# Mutating a minibinder against a DUF3455 domain-containing protein

The starting design is an 80-residue helical minibinder that lays helices 1 and 5 across strands and nearby loops of its target, a DUF3455 domain-containing protein. All structures and binding effects here are computed predictions, not measurements.

Target sequence: MTSLPRTFRHRTASALLLALAMTSAQTAMAQTAPAALQPADAHHIVATLSATGVQIYVCKRDGDKPLAWVFKAPLAELYDASGKLVVKHGAGPSWEASDGSKITGKVLQQAPNTSEAGAIPLLLLQATNVGGAGLLSGVRYVQRLQTHGGIAPAQPCTEEGQEGRSPYLAQYVFLD

Starting binder: QDEDFKLTPDDIAVLAIILELIQGDPKKKERFYSILKLTPEEREVFEKHGPDSPEGKAVLEKTKGASKKKLMQNQSLLSE

Modelled complex:
């Protein structure tokens, strides 16, 4: 009526080792915005989405000055980690989720992308809900991070009203 | 899913940017080529002319392996 088998004691020790291994995987997900782009009062990431698309420029003449590319609007698709299209990004700037929730943004801060000289800057935007309930309806801030490309076309424009479409990639982080 | 619509010119231009950004990393470059199922002849075009060249974009436009899903897979190489 005496002792438990030694095999029970070994199994409990193994469970503890598995728990420690699971905690170390969390460190691989720690990527944050530069300090200047971190809002003081944001608490949670609602979504982190990968953008592919274009920055659209239009050729304009301002008075007697030469023709120049002037930024018009983004046109991009934002995907989750599984490759699902979740948000469309357009003029305003605006973000509209497939569930009908929609926000617009106003730039609060920008920072240069020091990793890529030919990329549009990193941004912090304040978000305003302009759509229905859903994924984006509680979002208060948007960060544009890890930018690639998107600056005005290098080839000068030659005709007023000509559009230029500059490919870009970015990560968008939505915060409440 | 695998029968995504033909890539737009915008999509082709994005793919070219991705390759330009990773071409200095041989492991990522090989994965890019493999994801798009590029033939040795197609790969040689990028080595000779560069990804942002008219010749390189023409390869991306015509390749049977190109799709929106594969564009997104290649985008993920930028964050590895």
């Amino acid at each position: 009526m005496t002792s438990l088998p030694r095999t029970f004691r070994h199994r409990t020790a193994s469970a503890l080792l598995l728990a420690l291994a699971m905690t170390s995987a969390q460190t691989a997900m720690a990527q944050t915005a530069p300090a200047a782009l971190q809002p003081a009062d944001a608490h949670h990431i609602v979504a982190t989405l990968s953008a592919t698309g274009v920055q659209i420029y239009v050729c304009k003449r301002d008075g007697d000055k030469p023709l120049a590319w002037v930024f018009k609007a983004p046109l991009a698709e934002l995907y989750d980690a599984s490759g699902k299209l979740v948000v469309k990004h357009g003029a305003g700037p605006s973000w509209e989720a497939s569930d009908g929730s929609k926000i617009t943004g106003k730039v609060l801060q920008q920072a240069p992308n020091t990793s890529e000289a030919g990329a549009i800057p990193l941004l912090l935007l304040q978000a305003t809900n302009v759509g229905g309930a859903g994924l984006l309806s509680g979002v208060r801030y948007v960060q544009r991070l890890q930018t690639h490309g998107g600056i005005a076309p290098a080839q000068p424009c030659t005709e007023e009203g000509q559009e230029g479409r500059s490919p870009y990639l970015a990560q968008y982080v939505f915060l409440d | 899913q695998d029968e995504d619509f033909k890539l737009t010119p915008d999509d082709i231009a994005v793919l070219a940017i991705i390759l330009e950004l990773i071409q200095g990393d041989p492991k990522k470059k090989e994965r890019f080529y493999s994801i798009l199922k590029l033939t040795p002849e197609e790969r040689e075009v990028f080595e000779k002319h560069g990804p942002d060249s008219p010749e390189g974009k023409a390869v991306l436009e015509k390749t049977k392996g190109a799709s929106k899903k594969k564009l997104m897979q290649n985008q993920s190489l930028l964050s590895e």

On helix 1, D10 forms a salt bridge with target R165, while A13, V14, I17 and I18 cover target P167 and L169, and L21 meets target H148. On helix 5, K68 pairs with target E77, and Q75 hydrogen-bonds to the backbone of target A51. Binder L71, M72 and L78 rest against target T52, Y79 and H148, respectively.

Each step mutates the incumbent, the best binder so far.

## Step 1: L21→M and M72→I

Binder L21 touches target H148, and M72 lies against target Y79. The mutant is predicted to be roughly affinity-neutral, so the incumbent stays. M21 meets target E116 instead, while I72 keeps the tyrosine contact. Both sites seem to accept another hydrophobic side chain of similar size.

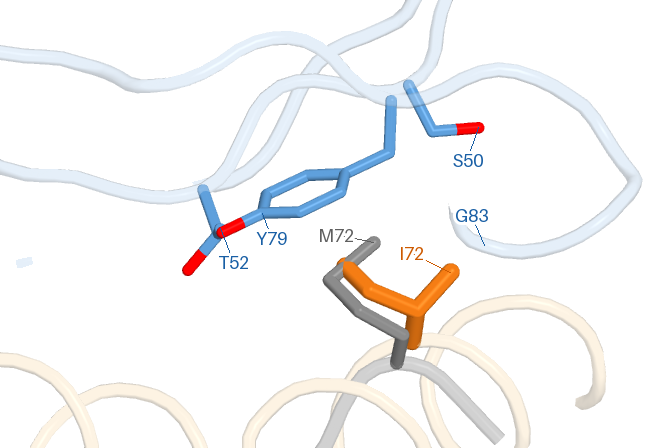
M72→I, with the old side chain gray, the new one orange, and target S50, T52, Y79 and G83 blue. Each close-up shows one of several predicted models, with close polar atoms joined by dashes; the description keeps to bonds found in a majority of the models.

## Step 2: D10→H, I17→A and S79→I

Binder D10 contacts target V54 and R165, I17 covers target P167, and S79 grazes target Q146. In this variant, the modelled bond with the target is far weaker than in the incumbent.

The binder sits differently: H10 hydrogen-bonds to target S50 and touches target Y79 and G83, A17 meets target L169, and I79 meets target H148. Losing both a salt bridge and hydrophobic bulk plausibly unseats helix 1.

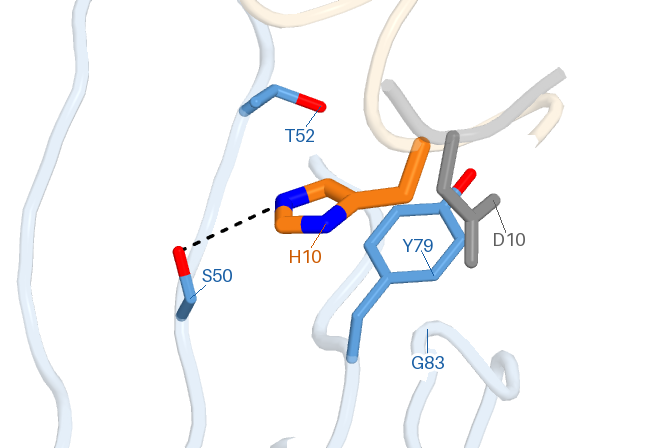
D10→H with target S50, T52, Y79 and G83, the old binder overlaid on the new pose.

## Step 3: D10→E and K68→R

Binder D10 and K68 form the salt bridges to target R165 and E77. The predicted hold on the target becomes far looser, and no reliable placement emerges. Both charges are preserved, which suggests that side-chain length or shape matters in at least one pair.

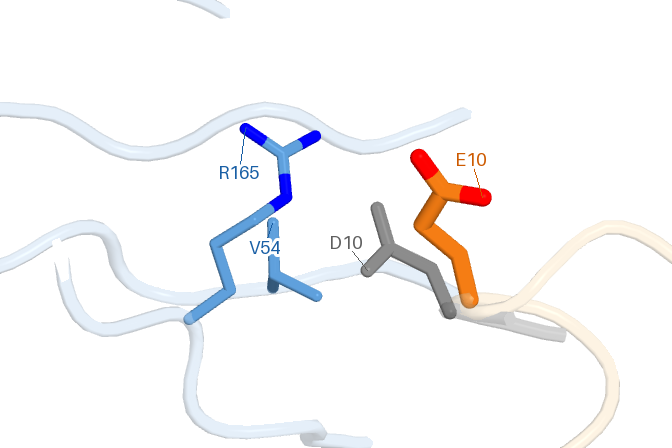
D10→E with target V54 and R165, the variant overlaid on the earlier pose.

## Step 4: L21→A and Q75→R

Binder L21 leans on target H148, while Q75 bonds to the target's A51 backbone and touches its L169. The prediction classes this mutant as strongly affinity-reducing, with no dependable binding geometry. Alanine may be too short to reach the histidine, or arginine too bulky for its site.

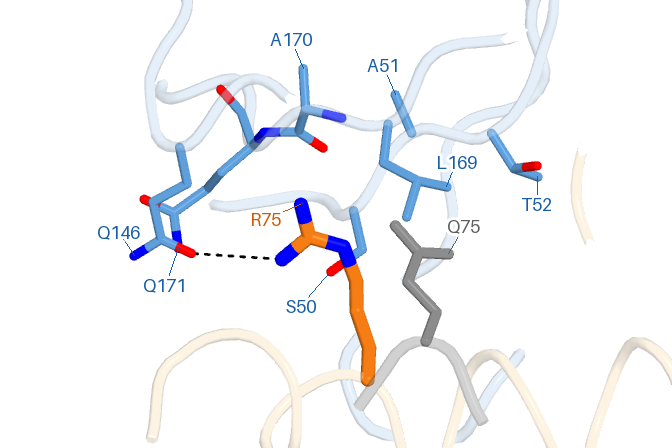
Q75→R among target residues including S50, A51, T52 and L169.

## Step 5: V14→K and L21→R

Binder V14 sits against target P167 and L169, and L21 against target H148. With these mutations, binding is expected to be far weaker than the incumbent's. The binder adopts another pose, where K14 touches target P167 and R21 finds no lasting partner. Burying charge against a nonpolar patch is the likely cost.

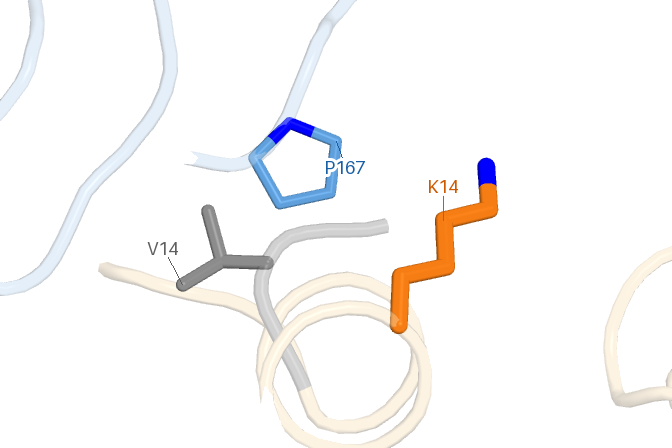
V14→K with target P167, the old binder overlaid on the new pose.

## Step 6: D10→E and K68→Y

Binder D10 touches target V54 and pairs with target R165, while K68 pairs with target E77. The computed hold is far looser, and the binder cannot be placed with confidence. D10→E is shared with step 3 and is therefore a suspect, but position 68 changes both times too.

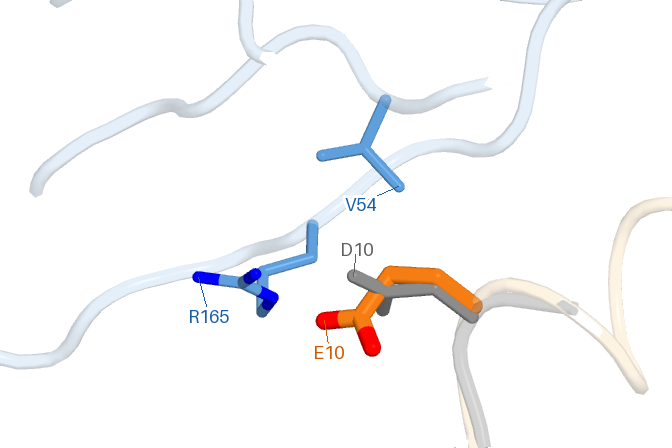
D10→E beside target V54 and R165, with the variant superimposed on the earlier pose.

## Step 7: L21→I and K68→Y

Binder L21 contacts target H148, and K68 offsets the charge of target E77. This mutant is predicted to be about affinity-neutral, so the starting design remains the incumbent.

I21 touches target H148 and L169, while Y68 only brushes target T52. The pose shifts: V14 leaves target P167 and L169 for target T52 and G53, and M72 replaces L71 against that threonine. Since the salt bridge at 68 is dispensable here, D10→E looks the likelier cause in steps 3 and 6.

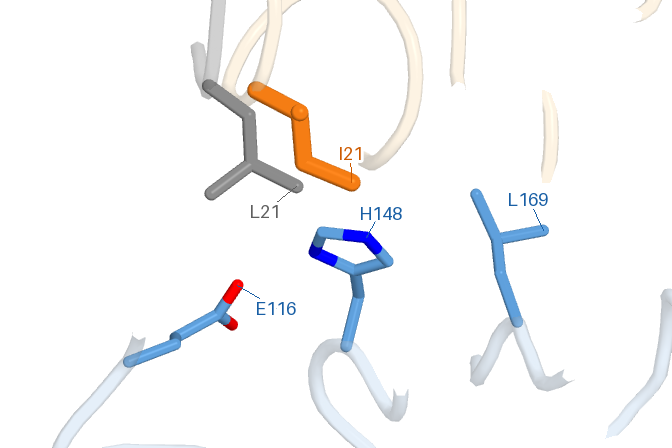
L21→I with target E116, H148 and L169.

## Step 8: H49→Y, M72→I and S79→N

Binder H49, on helix 3, has no persistent target contact. M72 touches target Y79, and S79 skims target Q146. In this variant, the predicted bond is stronger, and it becomes the incumbent.

Y49 stays off the interface, I72 keeps target Y79, and N79 lightly touches target Q146 and Q171. These contacts do not explain the gain, and no single mutation can take the credit.

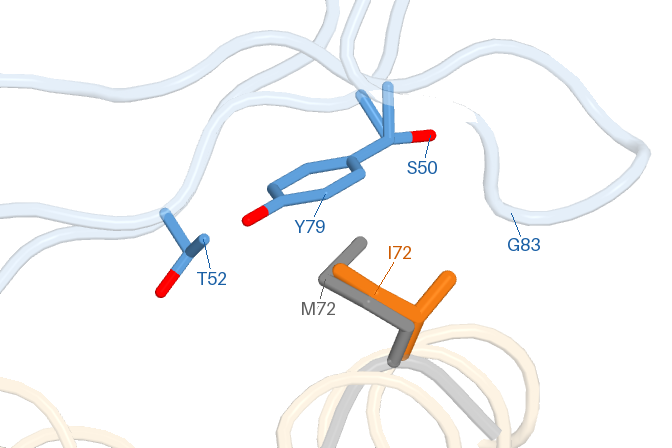
M72→I with target S50, T52, Y79 and G83.

## Step 9: V14→I, G65→K and Q75→F

Binder V14 now nestles against target G53, P167 and L169. Loop residue G65 has no regular partner, and Q75 bonds to the target's A51 backbone. The modelled hold turns far looser.

I14 adds target T52, and K65 remains unengaged. F75 gives up the hydrogen bond and lies against target S50, L169 and A170. Despite the added contacts, the larger side chains may crowd the interface.

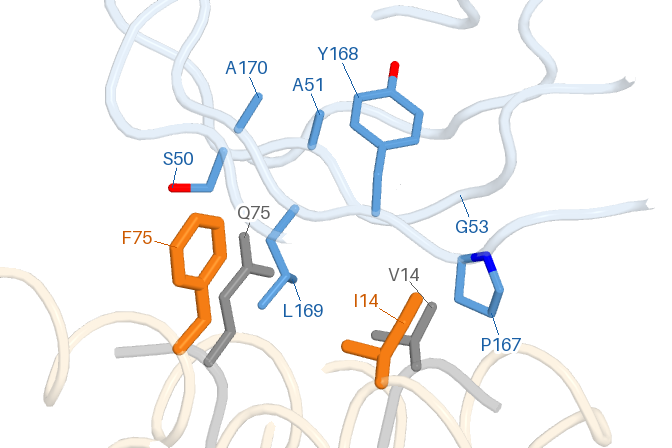
Q75→F and V14→I with target residues including S50, A51, G53, P167 and L169.

## Step 10: Q1→L and Q75→A

Binder Q1 has no stable contact, while Q75 engages target A51 and L169. The mutant is classed as affinity-enhancing in the prediction, and both mutations carry forward.

L1 remains unengaged, and A75 only grazes target T52 and L169. Elsewhere, V14 gains target T52, I17 gains target L169, and I72 gains target G83. A small residue at 75 probably lets both helices settle closer, outweighing the lost hydrogen bond, though this mutation is not tested alone.

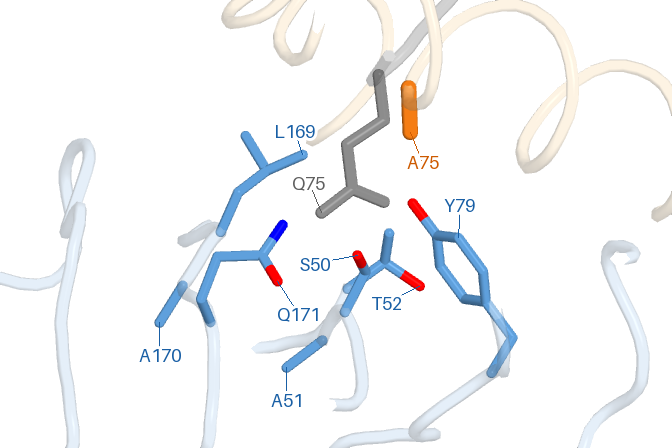
Q75→A with target residues including A51, T52, Y79 and L169.

## Step 11: V14→I and A75→F

Binder V14 fits among target T52, G53, P167 and L169, and A75 just reaches target T52 and L169. This variant's computed bond is far weaker than the incumbent's.

I14 trades target G53 for Y168, and F75 presses against target S50, A51, T52 and L169. Binder L78 loses target L169, although D11 also escapes the like charge of target E77. Step 9 has the same I14 and F75, so excess bulk is again plausible, at either position or both.

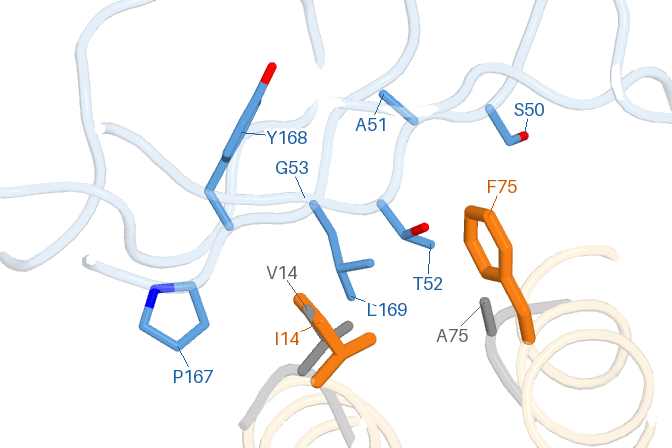
V14→I and A75→F with target S50 to G53 and P167 to L169.

## Step 12: D2→R, V14→R and L78→M

Binder D2 has no consistent partner, V14 occupies the patch around target G53 and P167, and L78 touches target L169. The expected hold is far looser, with no trustworthy pose. As with lysine in step 5, a long, charged side chain probably suits position 14 poorly.

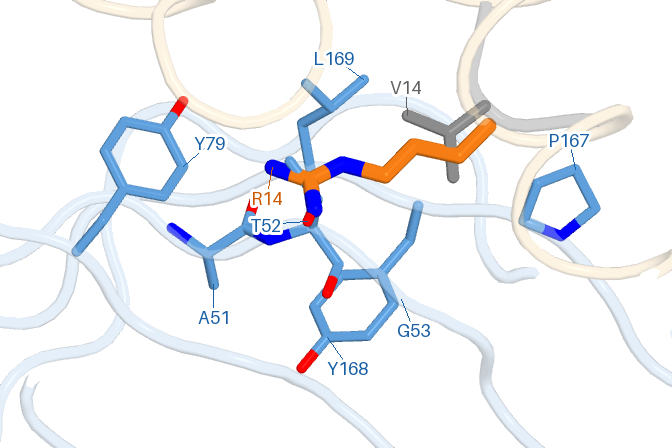
V14→R overlaid on the earlier pose, with target residues including T52, G53, P167 and L169.

## Step 13: V14→R, K68→N and S76→M

Binder V14 fills that same patch, K68 pairs with target E77, and S76 makes no sustained contact. The predicted classification is strongly affinity-reducing, and the binder's placement is again uncertain. The recurrence of V14→R strengthens the case against it without isolating it.

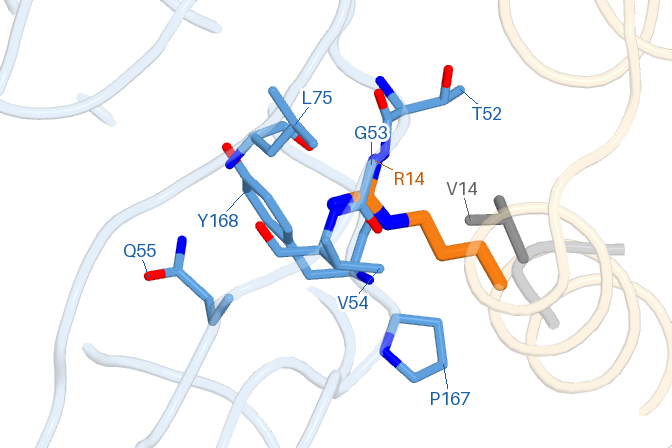
V14→R overlaid on the earlier pose, with target residues including T52, G53, V54 and P167.

## Step 14: A13→M and I17→L

Binder A13 touches target P167, and I17 touches target P167 and L169. In this variant, modelled binding is stronger, making it the incumbent.

Both positions keep their partners. M13 adds target R165, L17 adds target G149 and Y168, and L78 regains target H148. Methionine's reach and leucine's different branching likely spread helix 1's hydrophobic contact along the strand, although their contributions cannot be separated.

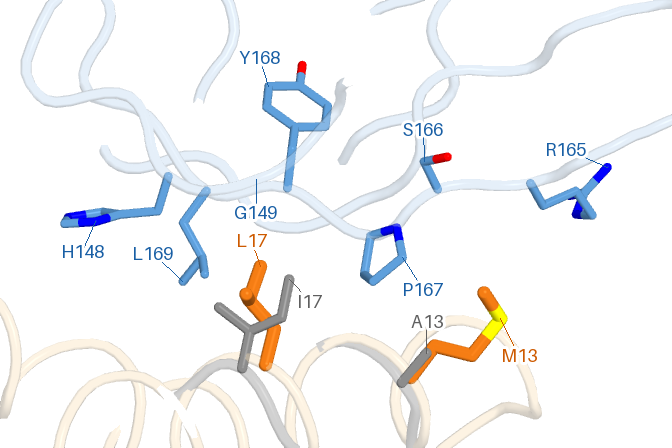
I17→L and A13→M with target H148, G149 and R165 to L169.

## Step 15: D10→N, L78→E and N79→D

Binder D10 pairs with target R165, L78 covers target H148 and L169, and N79 brushes target S50 and Q146. The predicted hold is far looser, and no convincing pose appears. Neutralizing the arginine's partner and putting acids beside a hydrophobic contact could each be responsible.

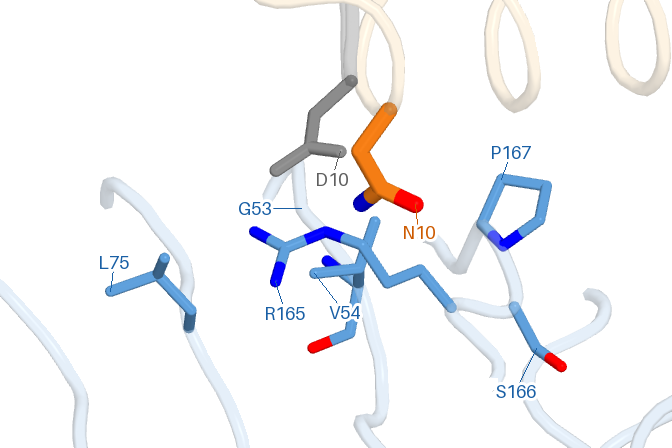
D10→N overlaid on the earlier pose, with target residues including V54, R165 and P167.

## Step 16: D4→E and I12→L

Neither binder D4, in a loop, nor I12, on helix 1, keeps contact with the target. The mutant is computed to be about affinity-neutral, so the incumbent stands. E4 and L12 are equally unengaged, which probably explains why these conservative swaps matter so little.

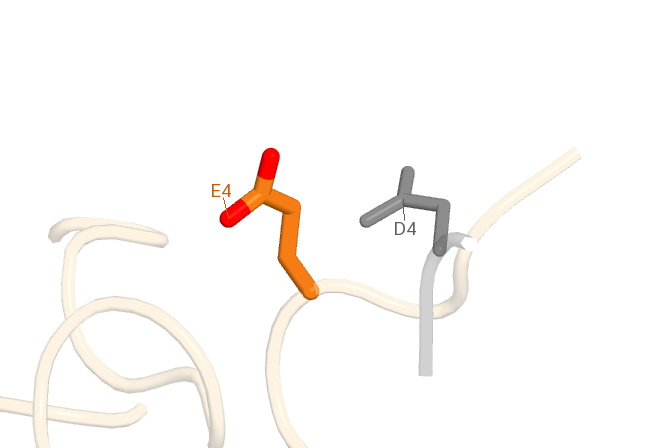
D4→E, with the old binder overlaid on the new pose and no target residue near enough to draw.

## The resulting design and what the target wants

The best design comes from step 14 and is predicted to bind far better than the start. It carries Q1→L, A13→M, I17→L, H49→Y, M72→I, Q75→A and S79→N.

Final binder: LDEDFKLTPDDIMVLALILELIQGDPKKKERFYSILKLTPEEREVFEKYGPDSPEGKAVLEKTKGASKKKLIQNASLLNE

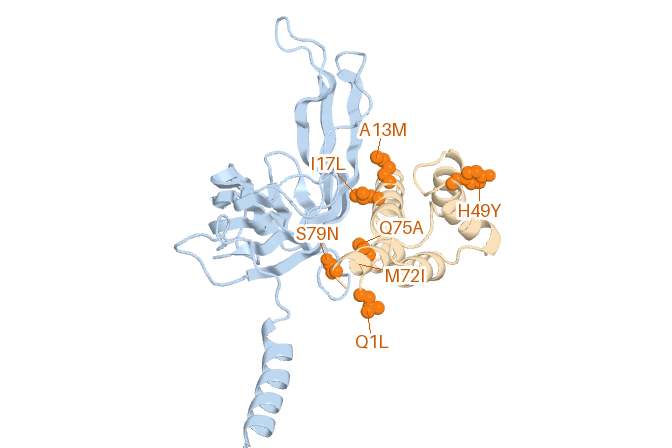
The final complex, with the target pale blue, the binder pale orange and side chains that differ from the start as orange spheres.

The predictions favor a hydrophobic helix 1 face over target P167 and L169: a compact valine at 14, surrounded by M13, L17 and I18. At one end, they favor aspartate at 10 against target R165. At the other, position 21 near target H148 accepts leucine, isoleucine or methionine.

On helix 5, they favor a small alanine at 75 amid hydrophobic neighbors: L71 on target T52, I72 on target Y79 and G83, and L78 on target H148 and L169. Binder K68 retains its salt bridge to target E77, but appears replaceable.

The predictions argue against replacing D10, even with glutamate or asparagine, putting charge at 14 or an acid at 78, and installing bulky side chains at 75. Each of these warnings is inferred from mutations made in combination.